# A nanobody against a winged helix-turn-helix protein

The target was a winged helix-turn-helix domain-containing protein from Eubacteriales, and the sequence used may represent just one domain of it.

Target sequence: MDKLDYAILNVLQENQCFRKIQAITRNDIMNVLEIKKVTLHRRVNQLVLSGYIAKGLHEGREHTYYITDIGLKLLEEELG

Starting nanobody: QVQLQESGGGLVQAGGSLRLSCAASGRTLILVAMGWFRQAPGKEREFVATVNLLTDSIVYADFVKGRFTLSRDNAKNMVYLQMNSLKPEDTAVYYCGAAWEADGRYRVSAMNYWGQGTQVTVSS

The site was mostly helical. It brought together target residues between D2 and N15, the stretch from N31 to I35, where a helix runs into a loop, and L75, E78 and L79 near the C terminus. Numbering is sequential along each chain and follows no antibody convention.

All structures and binding effects described here were computed, and none was measured. A script chose the changes, and each mutant was compared with its parent, the best design up to that point. A parent was replaced only when a mutant surpassed it.

## The CDR2 contacts and the loops on either side

The first mutant was L53W/W100P. Binder L53, in CDR2, had only grazed target K3, while W100, in CDR3, had rested against target E14. The pair was predicted to impair binding. W53 made fuller contact with K3, but P100 merely brushed target N10, V11 and L33. Losing the broad tryptophan ring, or constraining the loop with proline, may have outweighed the added contact.

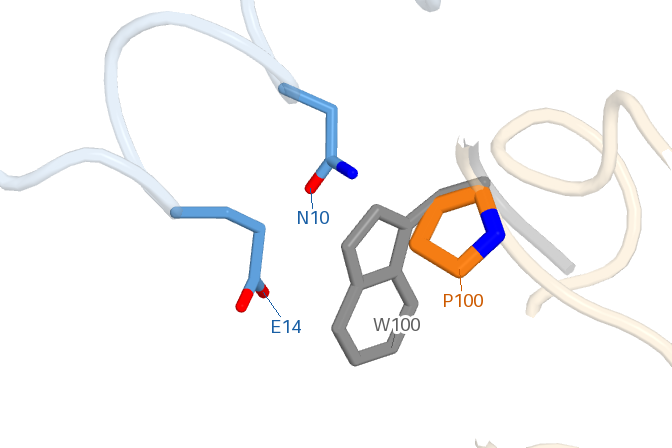
W100P beside target N10 and E14, with the old side chain in gray, the new one in orange and target residues in blue. The close-ups each come from a single predicted structure, whose polar contacts are dashed; some don't hold up in repeat predictions, and the text doesn't count them.

L29N/L54F replaced two binder leucines. L29 had lain against target Y6 and hydrogen-bonded through its backbone to K3, and L54 had nestled among target K3, L4, L33 and I35. The predicted loss was large. The mutant could not be placed reliably on the target, so no contacts showed whether polarity at 29 or bulk at 54 mattered more.

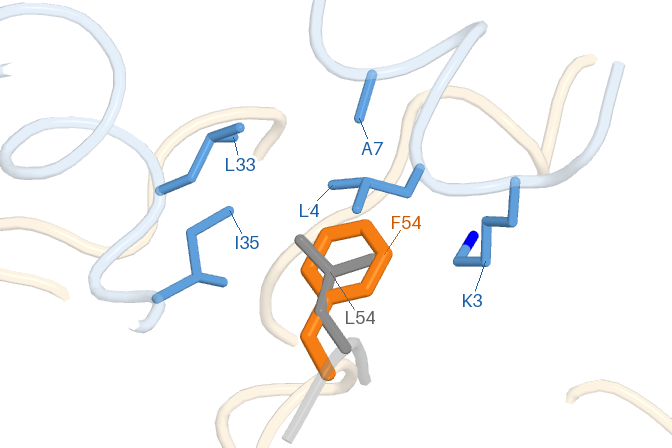
L54F among target K3, L4, A7, L33 and I35.

L54M/G104Q put a flexible methionine into the same largely hydrophobic patch and replaced a CDR3 glycine that had skimmed target E34. It came out behind in the prediction. M54 still reached target L4, L33 and I35 but lost K3, while Q104 remained marginal. Leucine's branched shape probably suited the patch better, although removing glycine could also have strained CDR3.

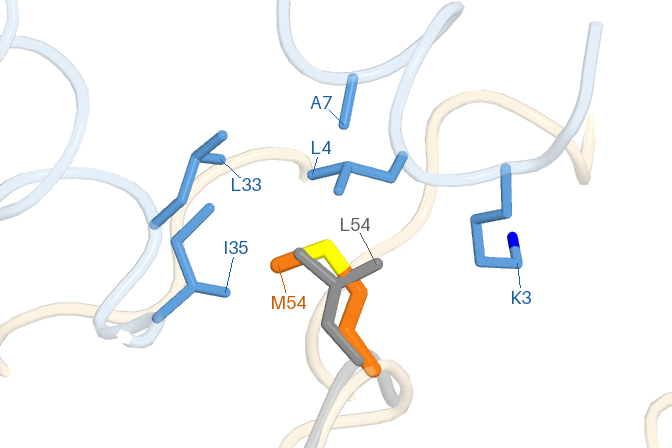
L54M with target K3, L4, A7, L33 and I35.

In I30T/D103Q, the outgoing isoleucine had contacted target N10 and L79. The aspartate had touched target V32, sharing a backbone hydrogen bond with it, and sat near the like charge of E34. The changes were predicted to be tolerated, with no clear difference, and the parent was retained. T30 kept the same partners, while Q103 preserved the bond, removed the repulsion and reached target N31. Small effects may have cancelled.

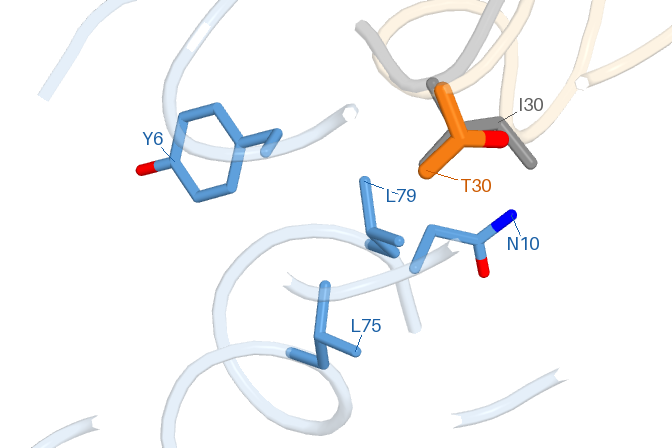
I30T near target Y6, N10, L75 and L79.

V32F/L54W enlarged two binder residues that had both leaned on target L33. This mutant was expected to be a far weaker binder. No dependable arrangement of the complex emerged, but two large aromatic rings might have crowded a surface that had accommodated valine and leucine.

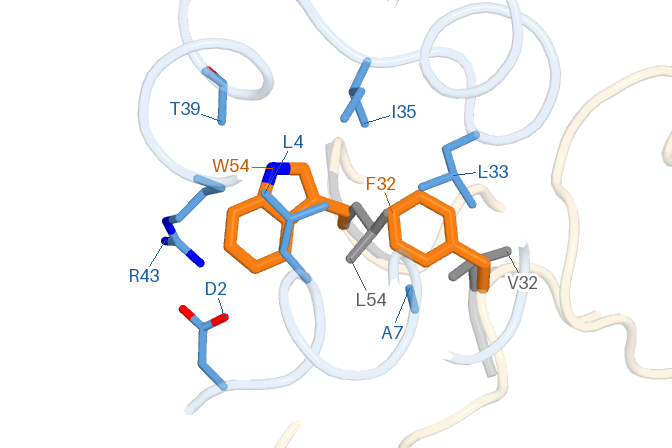
V32F and L54W with target residues including L4, A7, L33 and I35.

## Around the target's helix end and adjoining loop

N52V/R105N altered two polar contacts: the hydrogen bond from binder N52 to the backbone of target L33, and the salt bridge from binder R105 to target E34. It was predicted to be severely damaging, and its position on the target was uncertain. A valine side chain cannot hydrogen-bond and asparagine carries no charge, so either change could have been responsible.

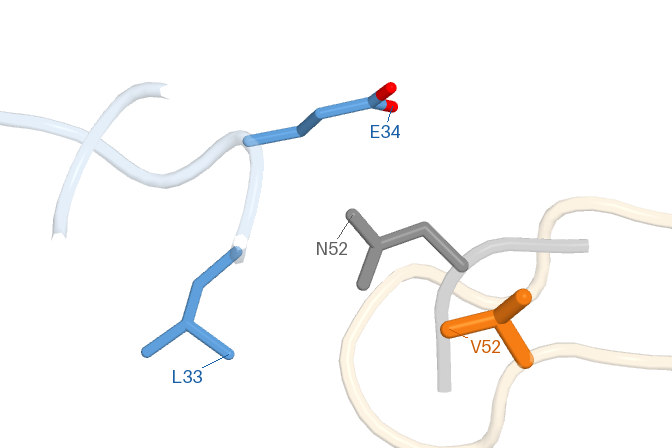
N52V beside target L33 and E34.

R27G/D103R removed a CDR1 arginine that had touched target L79 and G80 and bonded to the L79 backbone. It also reversed the binder's negative charge near target E34. The result was a predicted gain, and this mutant became the parent. G27 kept only faint contact, but binder L29 now reached target E78, and R103 maintained the backbone bond to target V32. Relief of repulsion was a plausible contributor, although no new salt bridge appeared and neither change was tested alone.

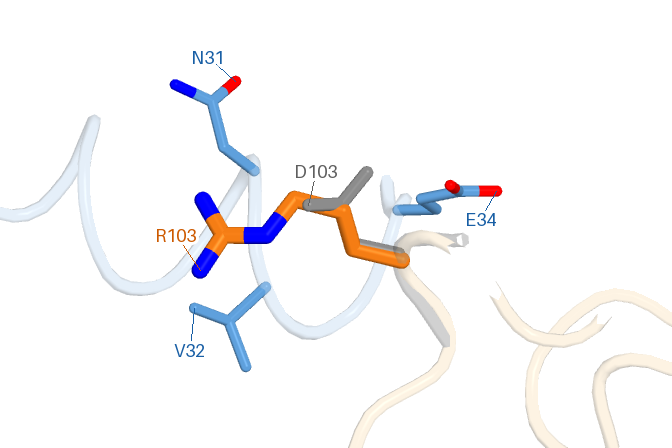
D103R with target N31, V32 and E34.

On this parent, V32Y/L54V enlarged one binder residue touching target L33 and shortened another. It came out far behind in the prediction. Y32 contacted target A7 and L33 and bonded to the L33 backbone, but binder N52 lost its own bond there, and V54 no longer reached target L33 or I35. Contacts also shifted in CDR1 and CDR3, suggesting that the new interactions came at the expense of the overall fit.

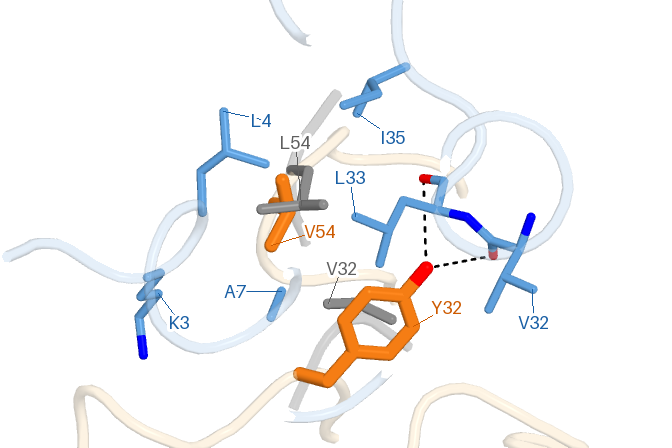
V32Y and L54V with target K3, L4, A7, V32, L33 and I35.

N52D/A102Y changed the asparagine bonded to target L33, along with a CDR3 alanine that had fitted against target L33 and E34 while pairing its backbone with that of target V32. A large loss was predicted, with no trustworthy model of the complex. Charged aspartate cannot donate a hydrogen bond as asparagine does, and tyrosine may have been too large, but both explanations remained conjectural.

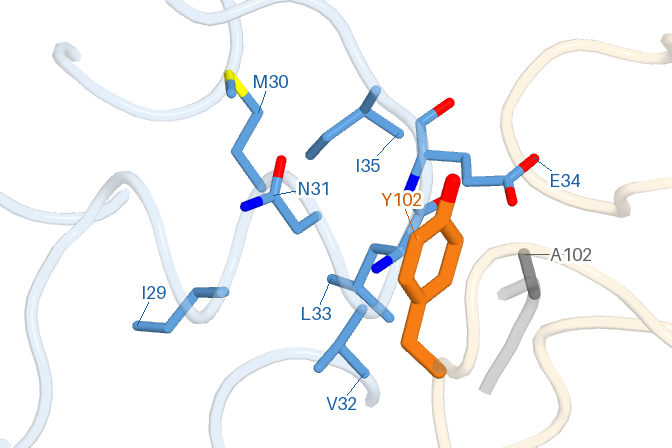
A102Y laid onto the parent's pose, alongside target residues I29 to I35.

L54F/T55L changed neighboring CDR2 residues that had both contacted target I35. It was predicted to impair binding greatly. F54 kept target K3, L4 and I35 but exchanged L33 for A7, and L55 left I35, only skirting E34. The backbone of binder R103 gained a bond to target E34, while binder N52 lost its bond to L33. The larger side chains had probably displaced CDR2.

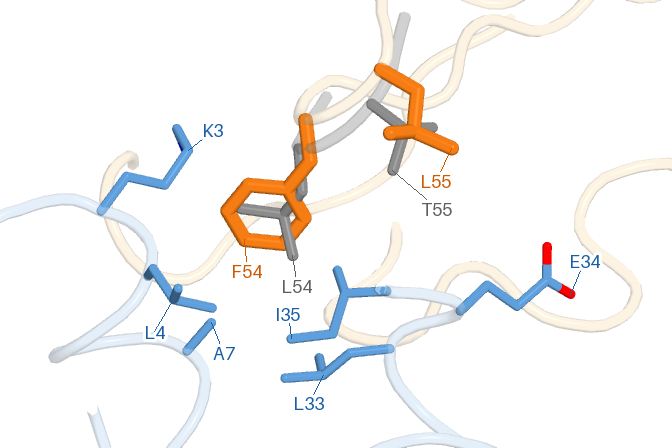
L54F and T55L among target K3, L4, A7, L33, E34 and I35.

## CDR1 and the target's terminal helices

In I30V/L31Y, the original isoleucine had met target N10 and L79, and the leucine had bonded to target K3 through its backbone. The mutant was expected to bind much more weakly. All those interactions persisted, so the contacts did not explain the result. The earlier tolerance of threonine at 30 cast some suspicion on the tyrosine.

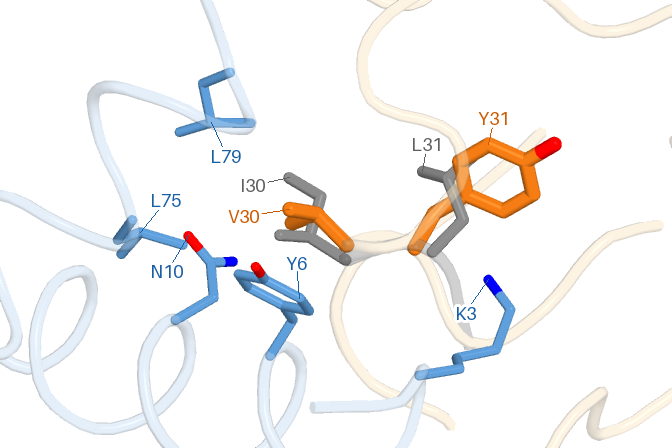
I30V and L31Y with target K3, Y6, N10, L75 and L79.

L31F/N52T placed another aromatic residue at the position bonded to target K3 and shortened the side chain bonded to target L33. These changes were predicted to be highly damaging. F31 retained its backbone bond, but T52 scarcely reached L33. New contacts from binder L53 to target K3 and from the binder R103 backbone to target E34 did not compensate. Threonine probably lacked asparagine's reach, though the ring at 31 may also have cost something.

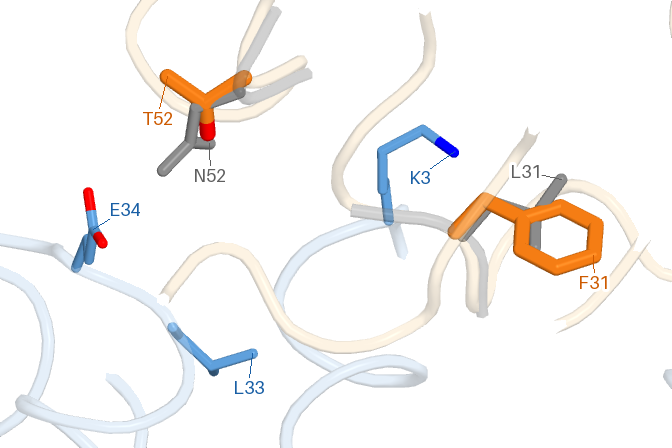
L31F and N52T beside target K3, L33 and E34.

L29F/T55K replaced a leucine lying against target K3, Y6 and E78 and the threonine touching target I35. It fell far behind the parent in the prediction. F29 contacted target Y6, E78 and L79, with a backbone bond to K3, while K55 traded I35 for a bond to the target E34 backbone. An exposed hydrogen bond competes with water and may have been a poor substitute for nonpolar contact.

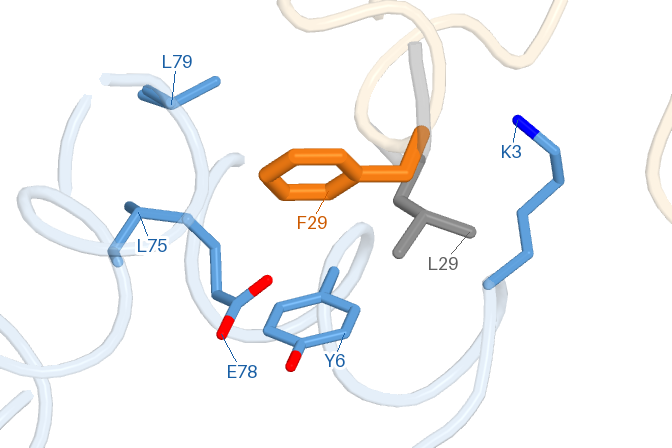
L29F with target K3, Y6, L75, E78 and L79.

L29F/L53F paired the same CDR1 change with replacement of the leucine at the edge of target K3. This too gave a large predicted loss. F53 settled against K3, but F29 retained only target Y6. Because both mutants containing F29 fared badly, a rigid ring seemed ill suited there, although the accompanying changes could have contributed.

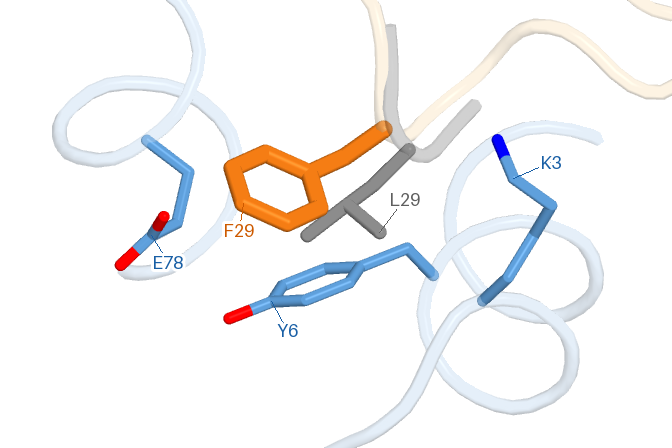
L29F beside target K3, Y6 and E78.

## The CDR3 edge

W100N/R103V exchanged the tryptophan resting on target E14 and the arginine at target V32 for smaller residues. A much weaker binder was expected. V103 preserved both the contact and the backbone bond with V32, whereas N100 made only glancing contact with target N10, E14 and L33. The missing ring was a likely cause, perhaps compounded by the loss of positive charge near target E34.

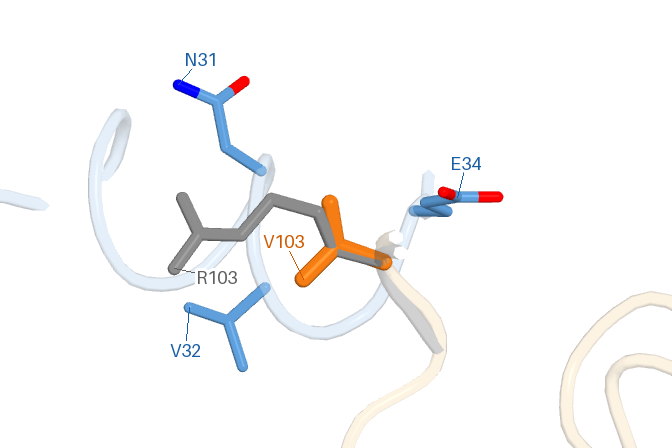
R103V near target N31, V32 and E34.

E101Q/A102S neutralized a glutamate touching target V32 and added a hydroxyl to the alanine beside target L33 and E34. The pair was predicted to be advantageous and was carried forward. Q101 largely withdrew from V32, while S102 kept the alanine's interactions and added a hydrogen bond to E34. Serine apparently supplied a donor without much bulk, and removing a negative charge may also have helped near this acidic residue.

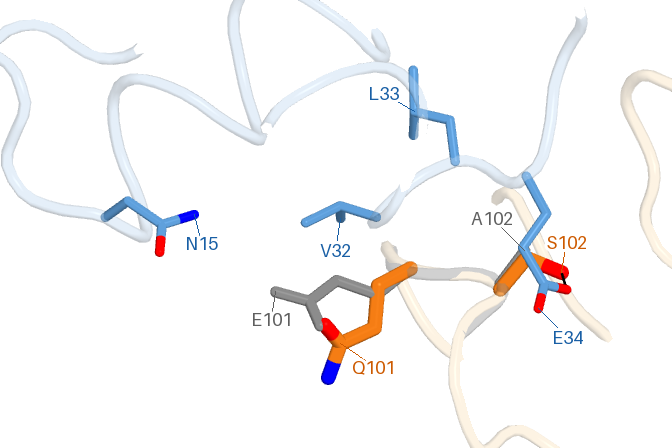
E101Q and A102S with target N15, V32, L33 and E34.

## The surfaces around target K3 and Y6

I30Q/L54D introduced polar residues where isoleucine had touched target N10 and L79 and leucine had occupied the patch of target K3, L4, L33 and I35. It was predicted to impair binding severely, and no reliable placement was found. Burying aspartate among nonpolar side chains would be costly, making it the likelier cause, though the glutamine's effect was unknown.

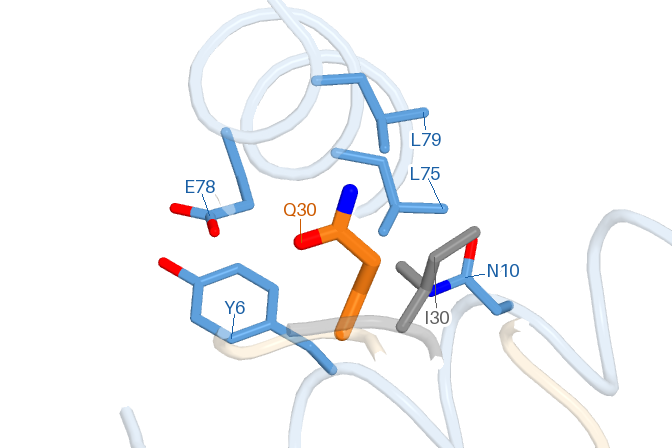
I30Q among target Y6, N10, L75, E78 and L79.

L53R/S102G changed the leucine bordering target K3 and the serine bonded to target E34. The mutant came out behind in the prediction. R53 brought a positive charge close to K3, which lost its bonds to the backbones of binder T28, L29 and L31. G102 kept only its backbone bond to target V32, although binder N52 gained a bond to the target E34 backbone. Repulsion may have dislodged the lysine from CDR1, adding to the cost of removing serine.

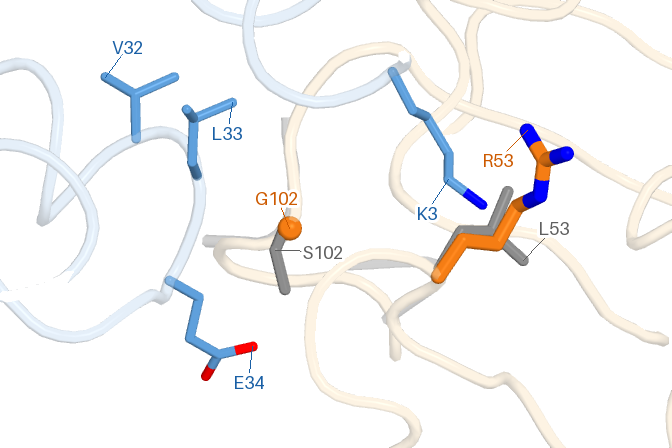
L53R and S102G with target K3, V32, L33 and E34.

L29M/Y106N replaced the leucine contacting target K3, Y6 and E78, together with a CDR3 tyrosine that had no persistent target contact. It was predicted to improve binding and was kept. M29 retained those partners and the backbone bond to K3 while extending to target D2, and N106 still made no lasting contact. Flexible methionine may have followed this surface better than leucine or phenylalanine, but an indirect effect of N106 could not be excluded.

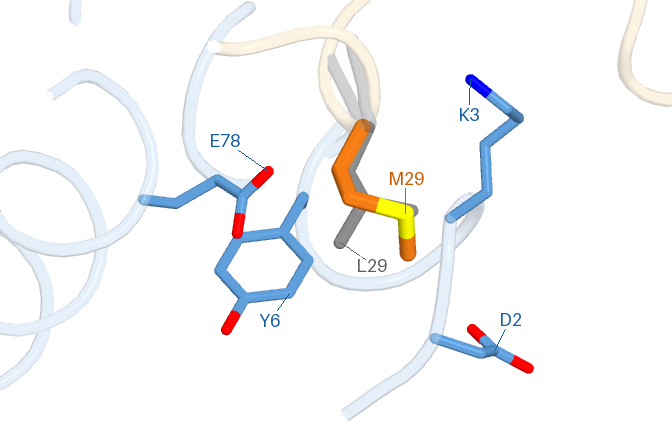
L29M beside target D2, K3, Y6 and E78.

## The whole interface

The best design combined R27G/L29M/E101Q/A102S/D103R/Y106N. Its interface was modelled with confidence, and it was expected to be a far stronger binder than the starting nanobody.

Final sequence: QVQLQESGGGLVQAGGSLRLSCAASGGTMILVAMGWFRQAPGKEREFVATVNLLTDSIVYADFVKGRFTLSRDNAKNMVYLQMNSLKPEDTAVYYCGAAWQSRGRNRVSAMNYWGQGTQVTVSS

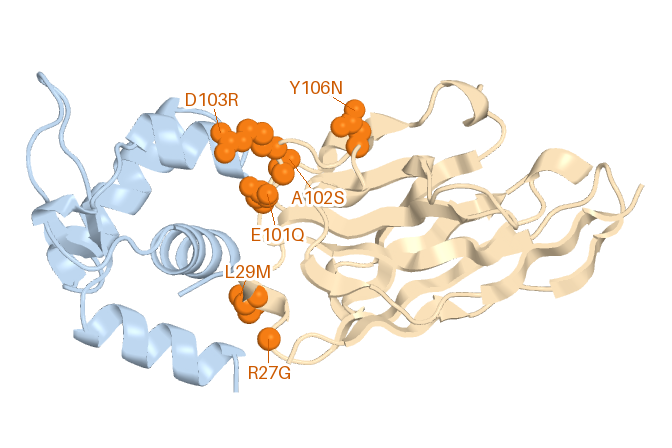
The final complex, with the target in pale blue, the binder in pale orange and side chains that differ from the start as orange spheres.

Because changes came in pairs, preferences at single positions remained inferences. In CDR2, the predictions favored leucine at 54 against target K3, L4, L33 and I35, flanked by N52 bonding to the L33 backbone and T55 touching I35. Every mutant that altered one of these binder residues fell behind.

In CDR1, they favored backbone bonds from positions 28, 29 and 31 to target K3, a flexible nonpolar side chain at 29, isoleucine or threonine at 30, and a compact valine at 32. In CDR3, they favored W100 against target V11 and E14, a small hydrogen-bond donor at 102, backbone bonds from 102 and 103 to target V32, and a less acidic loop, with arginine at 103 and R105 paired with target E34.

The predictions argued against aromatic residues at binder positions 29, 31, 32, 54 and 102, negative charge at 52 or 54, and positive charge beside target K3. They favored additions that left the central contacts intact, since new contacts repeatedly failed to make up for disturbing the fit around target L33 and I35.